# Designing a nanobody against a lipid-transfer protein

The target is a non-specific lipid-transfer protein from Acalypheae: MRHLAGLLTILMLILGSAAGDPLPPCTVIVNQLNPCVPFLTRNVATPSQTCCGGVRYLANYSSSKGDRISICQCIEGSQSMFPLIDFSLISNLPASCSVPITLPKITPTFDCSTV

The starting nanobody, numbered sequentially and not by an antibody scheme, is: QVQLQESGGGLVQAGGSLRLSCAASGNIDDFFVMGWYRQAPGKERELVASILNNGITLYADSVKGRFTISRDNAKNTVYLQMNSLKPEDTAVYYCAAFGLSTKSSRASPGAITGYWGQGTQVTVSS

Here is the predicted structure of the unmutated complex.
Amino acid sequence: MRHLAGLLTILMLILGSAAGDPLPPCTVIVNQLNPCVPFLTRNVATPSQTCCGGVRYLANYSSSKGDRISICQCIEGSQSMFPLIDFSLISNLPASCSVPITLPKITPTFDCSTV
Amino acid sequence: QVQLQESGGGLVQAGGSLRLSCAASGNIDDFFVMGWYRQAPGKERELVASILNNGITLYADSVKGRFTISRDNAKNTVYLQMNSLKPEDTAVYYCAAFGLSTKSSRASPGAITGYWGQGTQVTVSS
Repeated sequence: MRHLAGLLTILMLILGSAAGDPLPPCTVIVNQLNPCVPFLTRNVATPSQTCCGGVRYLANYSSSKGDRISICQCIEGSQSMFPLIDFSLISNLPASCSVPITLPKITPTFDCSTV
Repeated sequence: QVQLQESGGGLVQAGGSLRLSCAASGNIDDFFVMGWYRQAPGKERELVASILNNGITLYADSVKGRFTISRDNAKNTVYLQMNSLKPEDTAVYYCAAFGLSTKSSRASPGAITGYWGQGTQVTVSS
């Protein structure tokens, strides 16, 4: 018989980002998407394997709304550094990489609290 | 305190070449992006070229094939080789360097720290 306190402890371990790693700093999050720049500038039609590896890395943090908001804010905050990147193409990465997550269509006014 | 020291600007005839250099100094950990922007009189500042810490480059369409950006991460220095210069390239060229905070959190995600040089004039005569 599962104890209720034991079940809650197991659920917290399973559902949390404590599956080995805390949410990394924005430098790490944005660095994971750097290999995607050729796709995001429309220089290539499909993302590279390294780019898709970065998408899969971020997918490990997709179960928590707090983590999804933080990742969104890191990406949104980086827009001014990269005026040549079409940030709206970020939403195409999961499907293009066969990764079962949703990334937002980042626009200058996108509200990360909705992710 | 971070300072960006630019060099290599000047006057050149159309079809000529210039090489810009920008060295970052001071209390720097790493710059995520370094690059060059330019501003002609009466126009907005625009990106010319940038280079990421992993070597990926970005170029404005107007300079592709003529300009080459490179960086020396050990020296925190970025270079812009400008070939086949046109009068339309006349502008003040600014070095820029950007970093993301390593202290970001879920409550305070990524702050961008940006630094700019004072600019160097490039003038291309016909």

All structures and binding effects here are predicted by computation, and none has been measured.

## The CDR2 surface and the edge of CDR3

The first variant carries N54D in the binder's CDR2, where the asparagine grazes target N34 and P35. For N54D, predicted binding to the target is lower, so the starting design remains the baseline, the best design so far. The variant cannot be placed reliably on the target. One possible reason is that the new charge must shed water beside neutral residues that offer no countercharge.

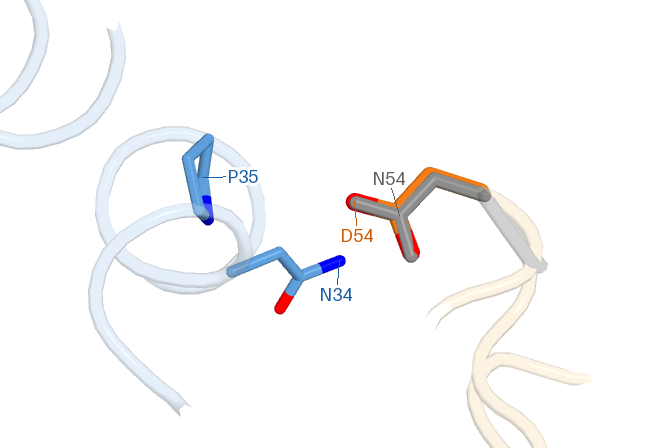
N54D beside target N34 and P35, with the old side chain in gray, the new one in orange and target residues in blue. Dashes in these pictures mark polar contacts in a single prediction; the description keeps to bonds found in a majority of the models.

S104I replaces a CDR3 serine that lightly touches target P25. Given this mutation, modelled binding stays about level, and the baseline is kept. The isoleucine only brushes target C26, while binder P109 loses its contact with target Q73. The added hydrophobic surface apparently finds little to cover.

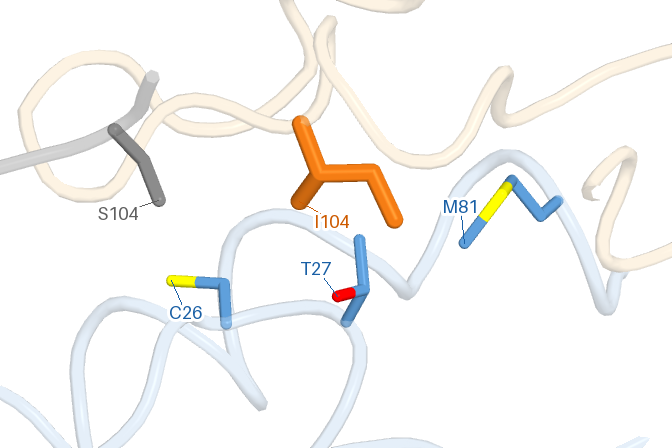
S104I with target C26, T27 and M81, the old binder laid onto the new pose.

L52F changes a CDR2 leucine that rests against target N34 and F82. The predicted consequence for complex formation is a large loss. No dependable pose emerges. Both side chains are hydrophobic, so shape is the likely problem: a broad, rigid ring may not fit where leucine does.

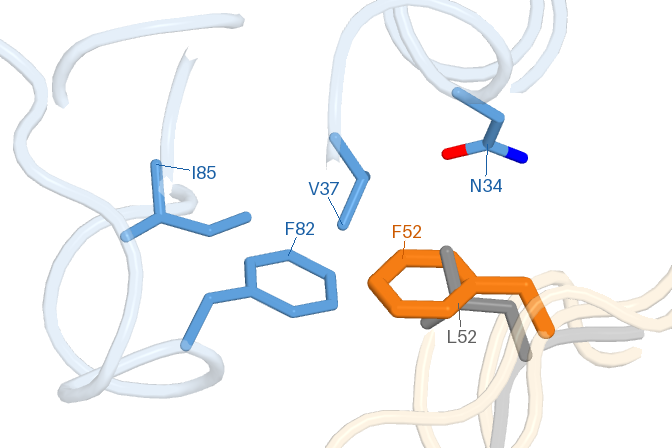
L52F with target N34, V37, F82 and I85.

The next variant combines F32H, N54L and S101L. In CDR1, F32 lies across target V30, N31, N34, M81 and F82, while binder N54 skims target N34 and P35, and S101 in CDR3 skims target P25 and T27. Relative to the baseline, the variant is predicted to bind worse. Its placement is uncertain. A more polar ring at position 32 could weaken a broad contact, but any of the three mutations may contribute.

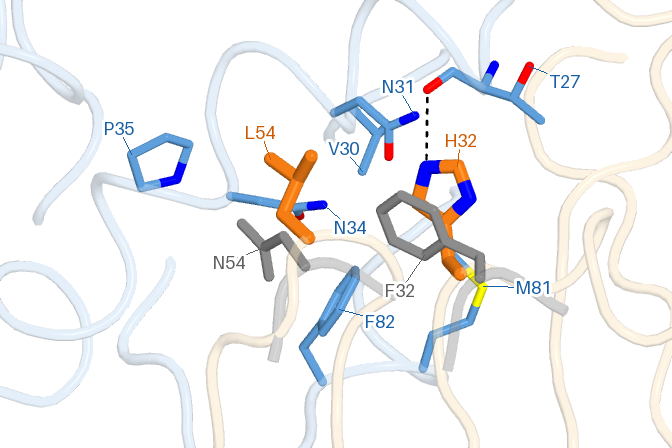
F32H and N54L with target T27, V30, N31, N34, P35, M81 and F82.

L52R returns to the leucine against target N34 and F82, this time with a long, positively charged side chain. It pushes predicted binding sharply downward. The complex has no well-defined arrangement to inspect, but arginine would plausibly crowd the site and bring a charge into a place with no acidic partner.

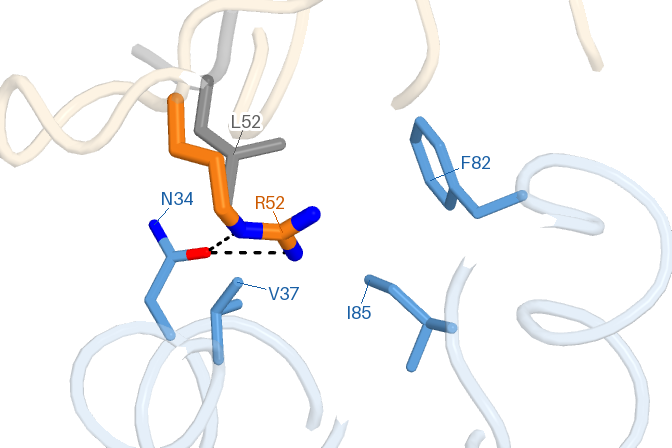
L52R with target N34, V37, F82 and I85.

## The loops around target M81 and F82

I56M, L100I and P109I come together. In CDR2, I56 leans on target V37. In CDR3, L100 meets target T27, V30 and M81, and P109 meets target Q73. The expected effect on affinity is strongly detrimental. With no trustworthy pose, the loss cannot be traced to a contact. All three replacements are nonpolar, which suggests that keeping these positions hydrophobic is not enough, and that branching or loop shape also matters.

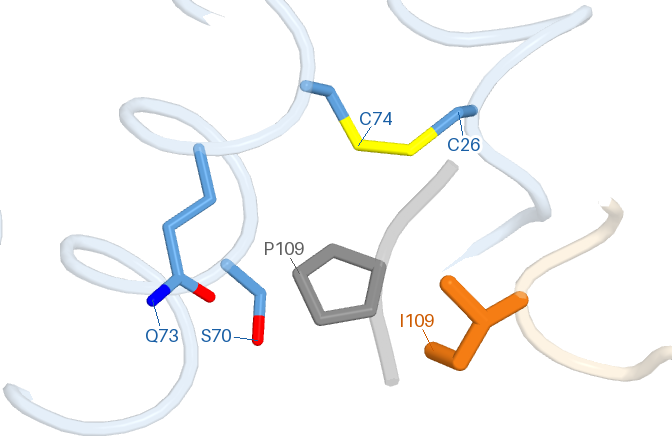
P109I with target C26, S70, Q73 and C74, the variant laid onto the earlier design's pose.

F98K puts lysine in place of a CDR3 ring that sits against target M81. For F98K, computed binding is lower, and the new contacts cannot be assigned with confidence. Methionine associates well with aromatic rings, and a flexible chain with a charged tip is probably a poorer partner for it.

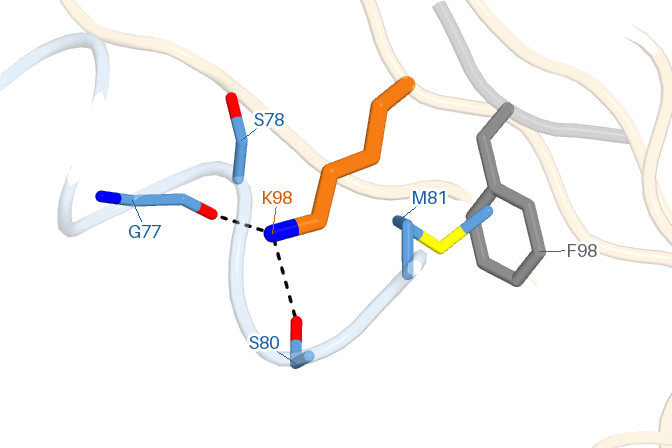
F98K with target G77, S78, S80 and M81.

P109G removes the CDR3 proline ring that contacts target Q73. Given this mutation, predicted binding stays roughly level, and the baseline is unchanged. Glycine makes no lasting contact with the target, so neither the proline's contact nor its stiffness seems essential.

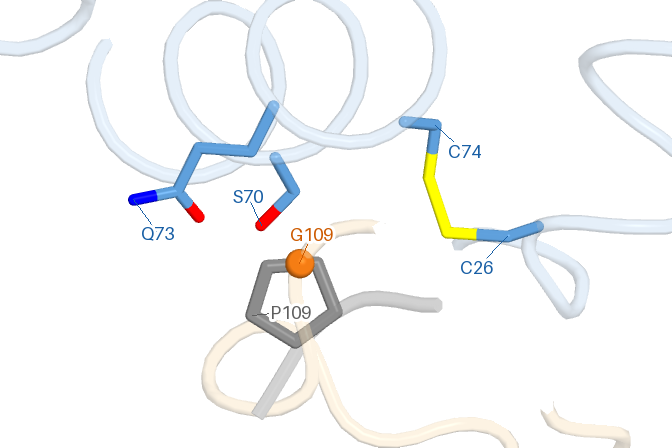
P109G with target C26, S70, Q73 and C74.

L52P introduces proline where the binder's leucine meets target N34 and F82. The computed consequence for complex formation is a large loss. Again no reliable pose is found. Proline has less reach and no backbone NH, so it may both leave a gap and distort CDR2. Taken together, the phenylalanine, arginine and proline variants point to a site that suits leucine's particular size and shape.

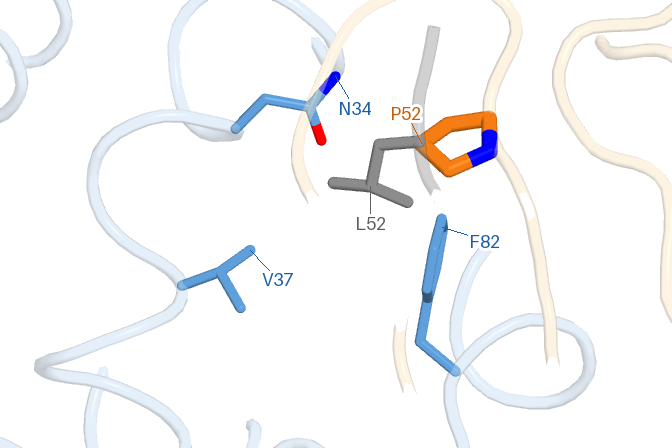
L52P with target N34, V37 and F82.

F32G, N53E and R106G alter all three CDRs. Binder F32 covers target V30, N31, N34, M81 and F82, whereas binder N53 just reaches target N31 and N34, and binder R106 just reaches target S70. Relative to the baseline, this variant is expected to bind worse. Its position on the target is unresolved. Removing the ring is a plausible cost, but it cannot be separated from the two changes in charge.

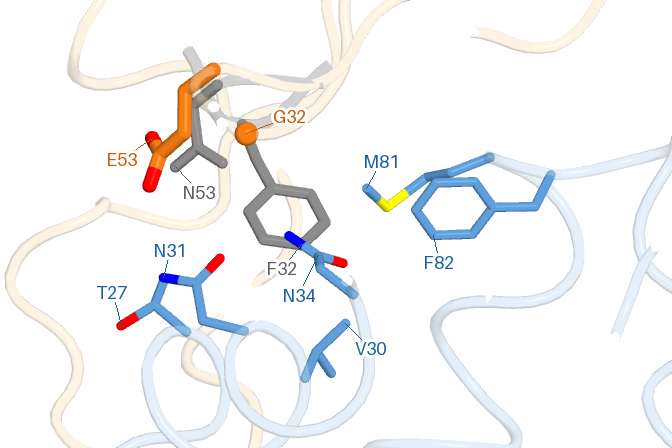
F32G and N53E with target T27, V30, N31, N34, M81 and F82, the variant laid onto the earlier design's pose.

F32K changes only that CDR1 ring, which spans the target from V30, N31 and N34 to M81 and F82. The mutation pushes modelled binding steeply downward. No convincing pose results. A likely explanation is that lysine's charge is poorly accommodated among the target's valine, methionine and phenylalanine.

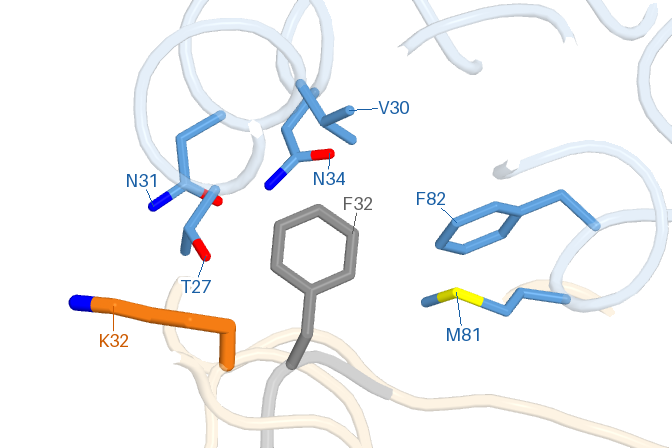
F32K with target T27, V30, N31, N34, M81 and F82.

## The base of CDR3 and the neighboring loops

G114E places glutamate near the end of CDR3, where the glycine has no persistent contact with the target. The predicted effect on affinity is strongly beneficial, and this variant becomes the baseline.

The glutamate has no persistent contact either, but the rest of the loop gains some. Binder L100 now also meets target C26, binder S104 forms a backbone-to-backbone hydrogen bond with that same cysteine, and binder S105 settles against target L23. Replacing a flexible glycine may favor a loop shape that fits the target, although a role for the charge cannot be excluded. A residue can evidently matter without lying in the interface.

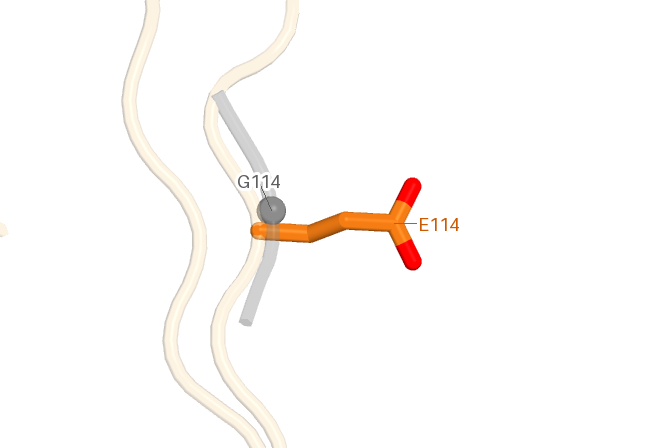
G114E, with no target residue close enough to be drawn.

On this baseline, F32M exchanges the ring against target V30, N31, N34, M81 and F82 for an unbranched side chain. For F32M, predicted binding is higher, and the mutation is carried forward with G114E. Methionine lies against target T27, V30 and M81. It is flexible like lysine but uncharged, so it may adapt to this largely nonpolar patch without the cost of burying a charge. Fit appears to count for more here than breadth of contact.

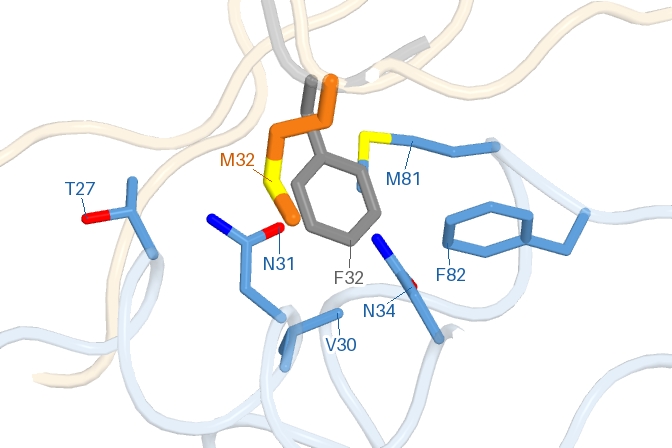
F32M with target T27, V30, N31, N34, M81 and F82.

L58V, S108G and I112V each shorten a side chain. In CDR2, L58 contacts target V37. In CDR3, S108 has no stable target partner and I112 contacts target M81. Given these mutations, computed binding rises, and all three join the baseline.

Binder V58 now rests on target L84, V112 keeps the contact with target M81, and G108 remains without a partner. Binder I56 also gains a contact with target P35. Smaller side chains may let the surfaces settle together more comfortably, but no single mutation can take the credit.

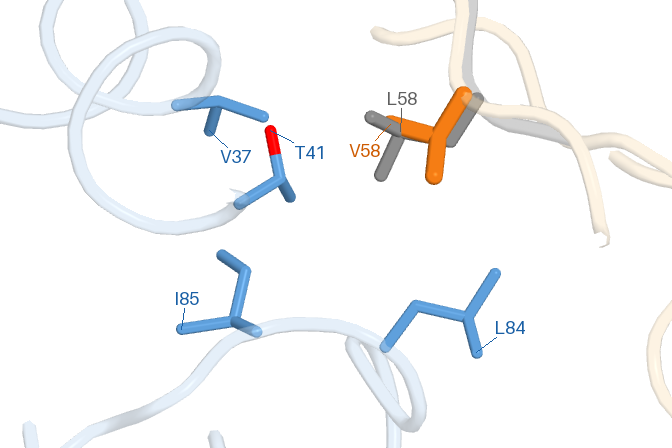
L58V with target V37, T41, L84 and I85.

## CDR3 and CDR1 along target L23 to N34

F98W, S104N and S105L all fall in CDR3. In the baseline, F98 touches target M81, S104 shares a backbone hydrogen bond with target C26, and S105 touches target L23. The predicted consequence for complex formation is a loss, so the baseline stands.

Tryptophan still meets target M81, which binder V33 now reaches too. However, N104 loses the hydrogen bond, and L105 only grazes target P25. A backbone bond does not directly involve the side chain, so its loss suggests that the loop has shifted, and any of the three larger residues could be responsible.

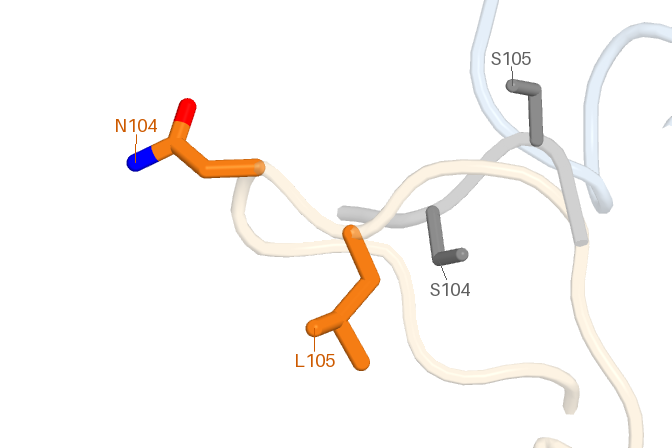
S105L and S104N, the old binder laid onto the new pose, with no target residue close enough to be drawn.

M32Y puts an aromatic ring with a hydroxyl group into CDR1, where methionine, in the current baseline, contacts target T27 and V30. Relative to the baseline, M32Y is predicted to bind far worse.

Yet the tyrosine lies against target V30, N31, N34, M81 and F82. It forms hydrogen bonds to the backbone of target V30 and N31, and further ones to N31 and N34, while binder V33 gains contact with target M81. These contacts do not explain the result. Burying the hydroxyl may cost more than the bonds repay, but that is conjecture.

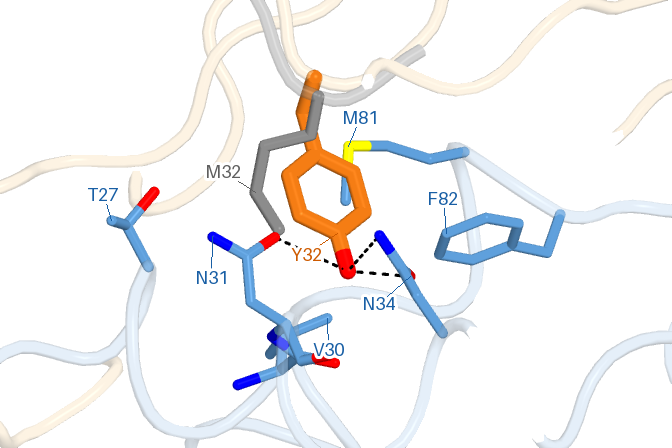
M32Y with target T27, V30, N31, N34, M81 and F82.

S105K replaces the CDR3 serine that sits against target L23. It moves predicted binding neither up nor down to any clear degree, and it is not carried forward. The lysine makes only glancing contact with target C26, S70 and C74. The contact with target L23 therefore seems dispensable, and the charge can probably stay in water at this edge of the interface.

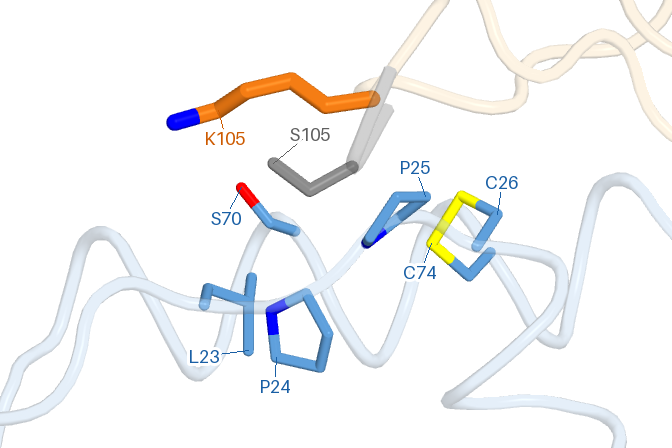
S105K with target L23, P24, P25, C26, S70 and C74.

## The interface as a whole

The best design carries F32M, L58V, S108G, I112V and G114E. It is predicted to bind far better than the starting nanobody, and its interface is modelled with confidence.

Its sequence is: QVQLQESGGGLVQAGGSLRLSCAASGNIDDFMVMGWYRQAPGKERELVASILNNGITVYADSVKGRFTISRDNAKNTVYLQMNSLKPEDTAVYYCAAFGLSTKSSRAGPGAVTEYWGQGTQVTVSS

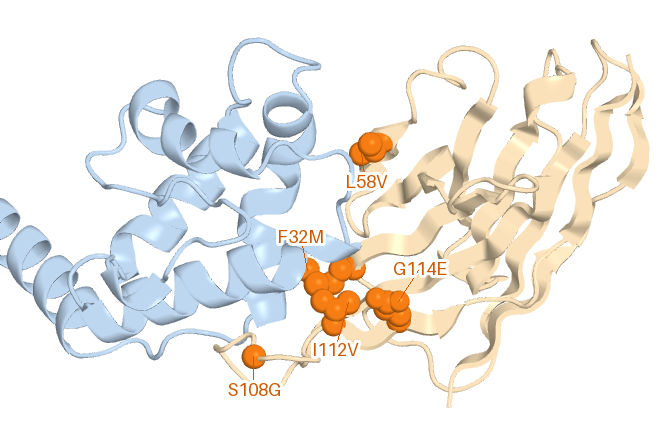
The final complex, with the target in pale blue, the binder in pale orange and the side chains that differ from the start as orange spheres.

The predictions favor a binder that covers the target's nonpolar surface with closely fitting, uncharged side chains. Binder F98, L100 and V112 gather around target M81, binder V33 and L52 meet target F82, and binder L47 and V58 meet target L84. Binder I56 lies along target P35, V37 and P38. Of the residues tried, leucine is strongly preferred at position 52, and methionine does best at position 32, against target T27 and V30. Valines at 58 and 112 with glycine at 108 are supported only as a set.

Hydrogen bonds complete the modelled interface, from binder N53 to target N31 and N34, from binder R106 to target Q73, and between the backbones of binder S104 and target C26. That backbone bond appears with glutamate at 114, which is strongly favored over glycine despite having no lasting target contact itself. Positions 104, 105 and 109 tolerate the single mutations tried, without gain.

The predictions argue against positive charge at binder positions 32, 52 and 98, aspartate at 54, phenylalanine or proline at 52, and tyrosine at 32, however extensive its contacts look.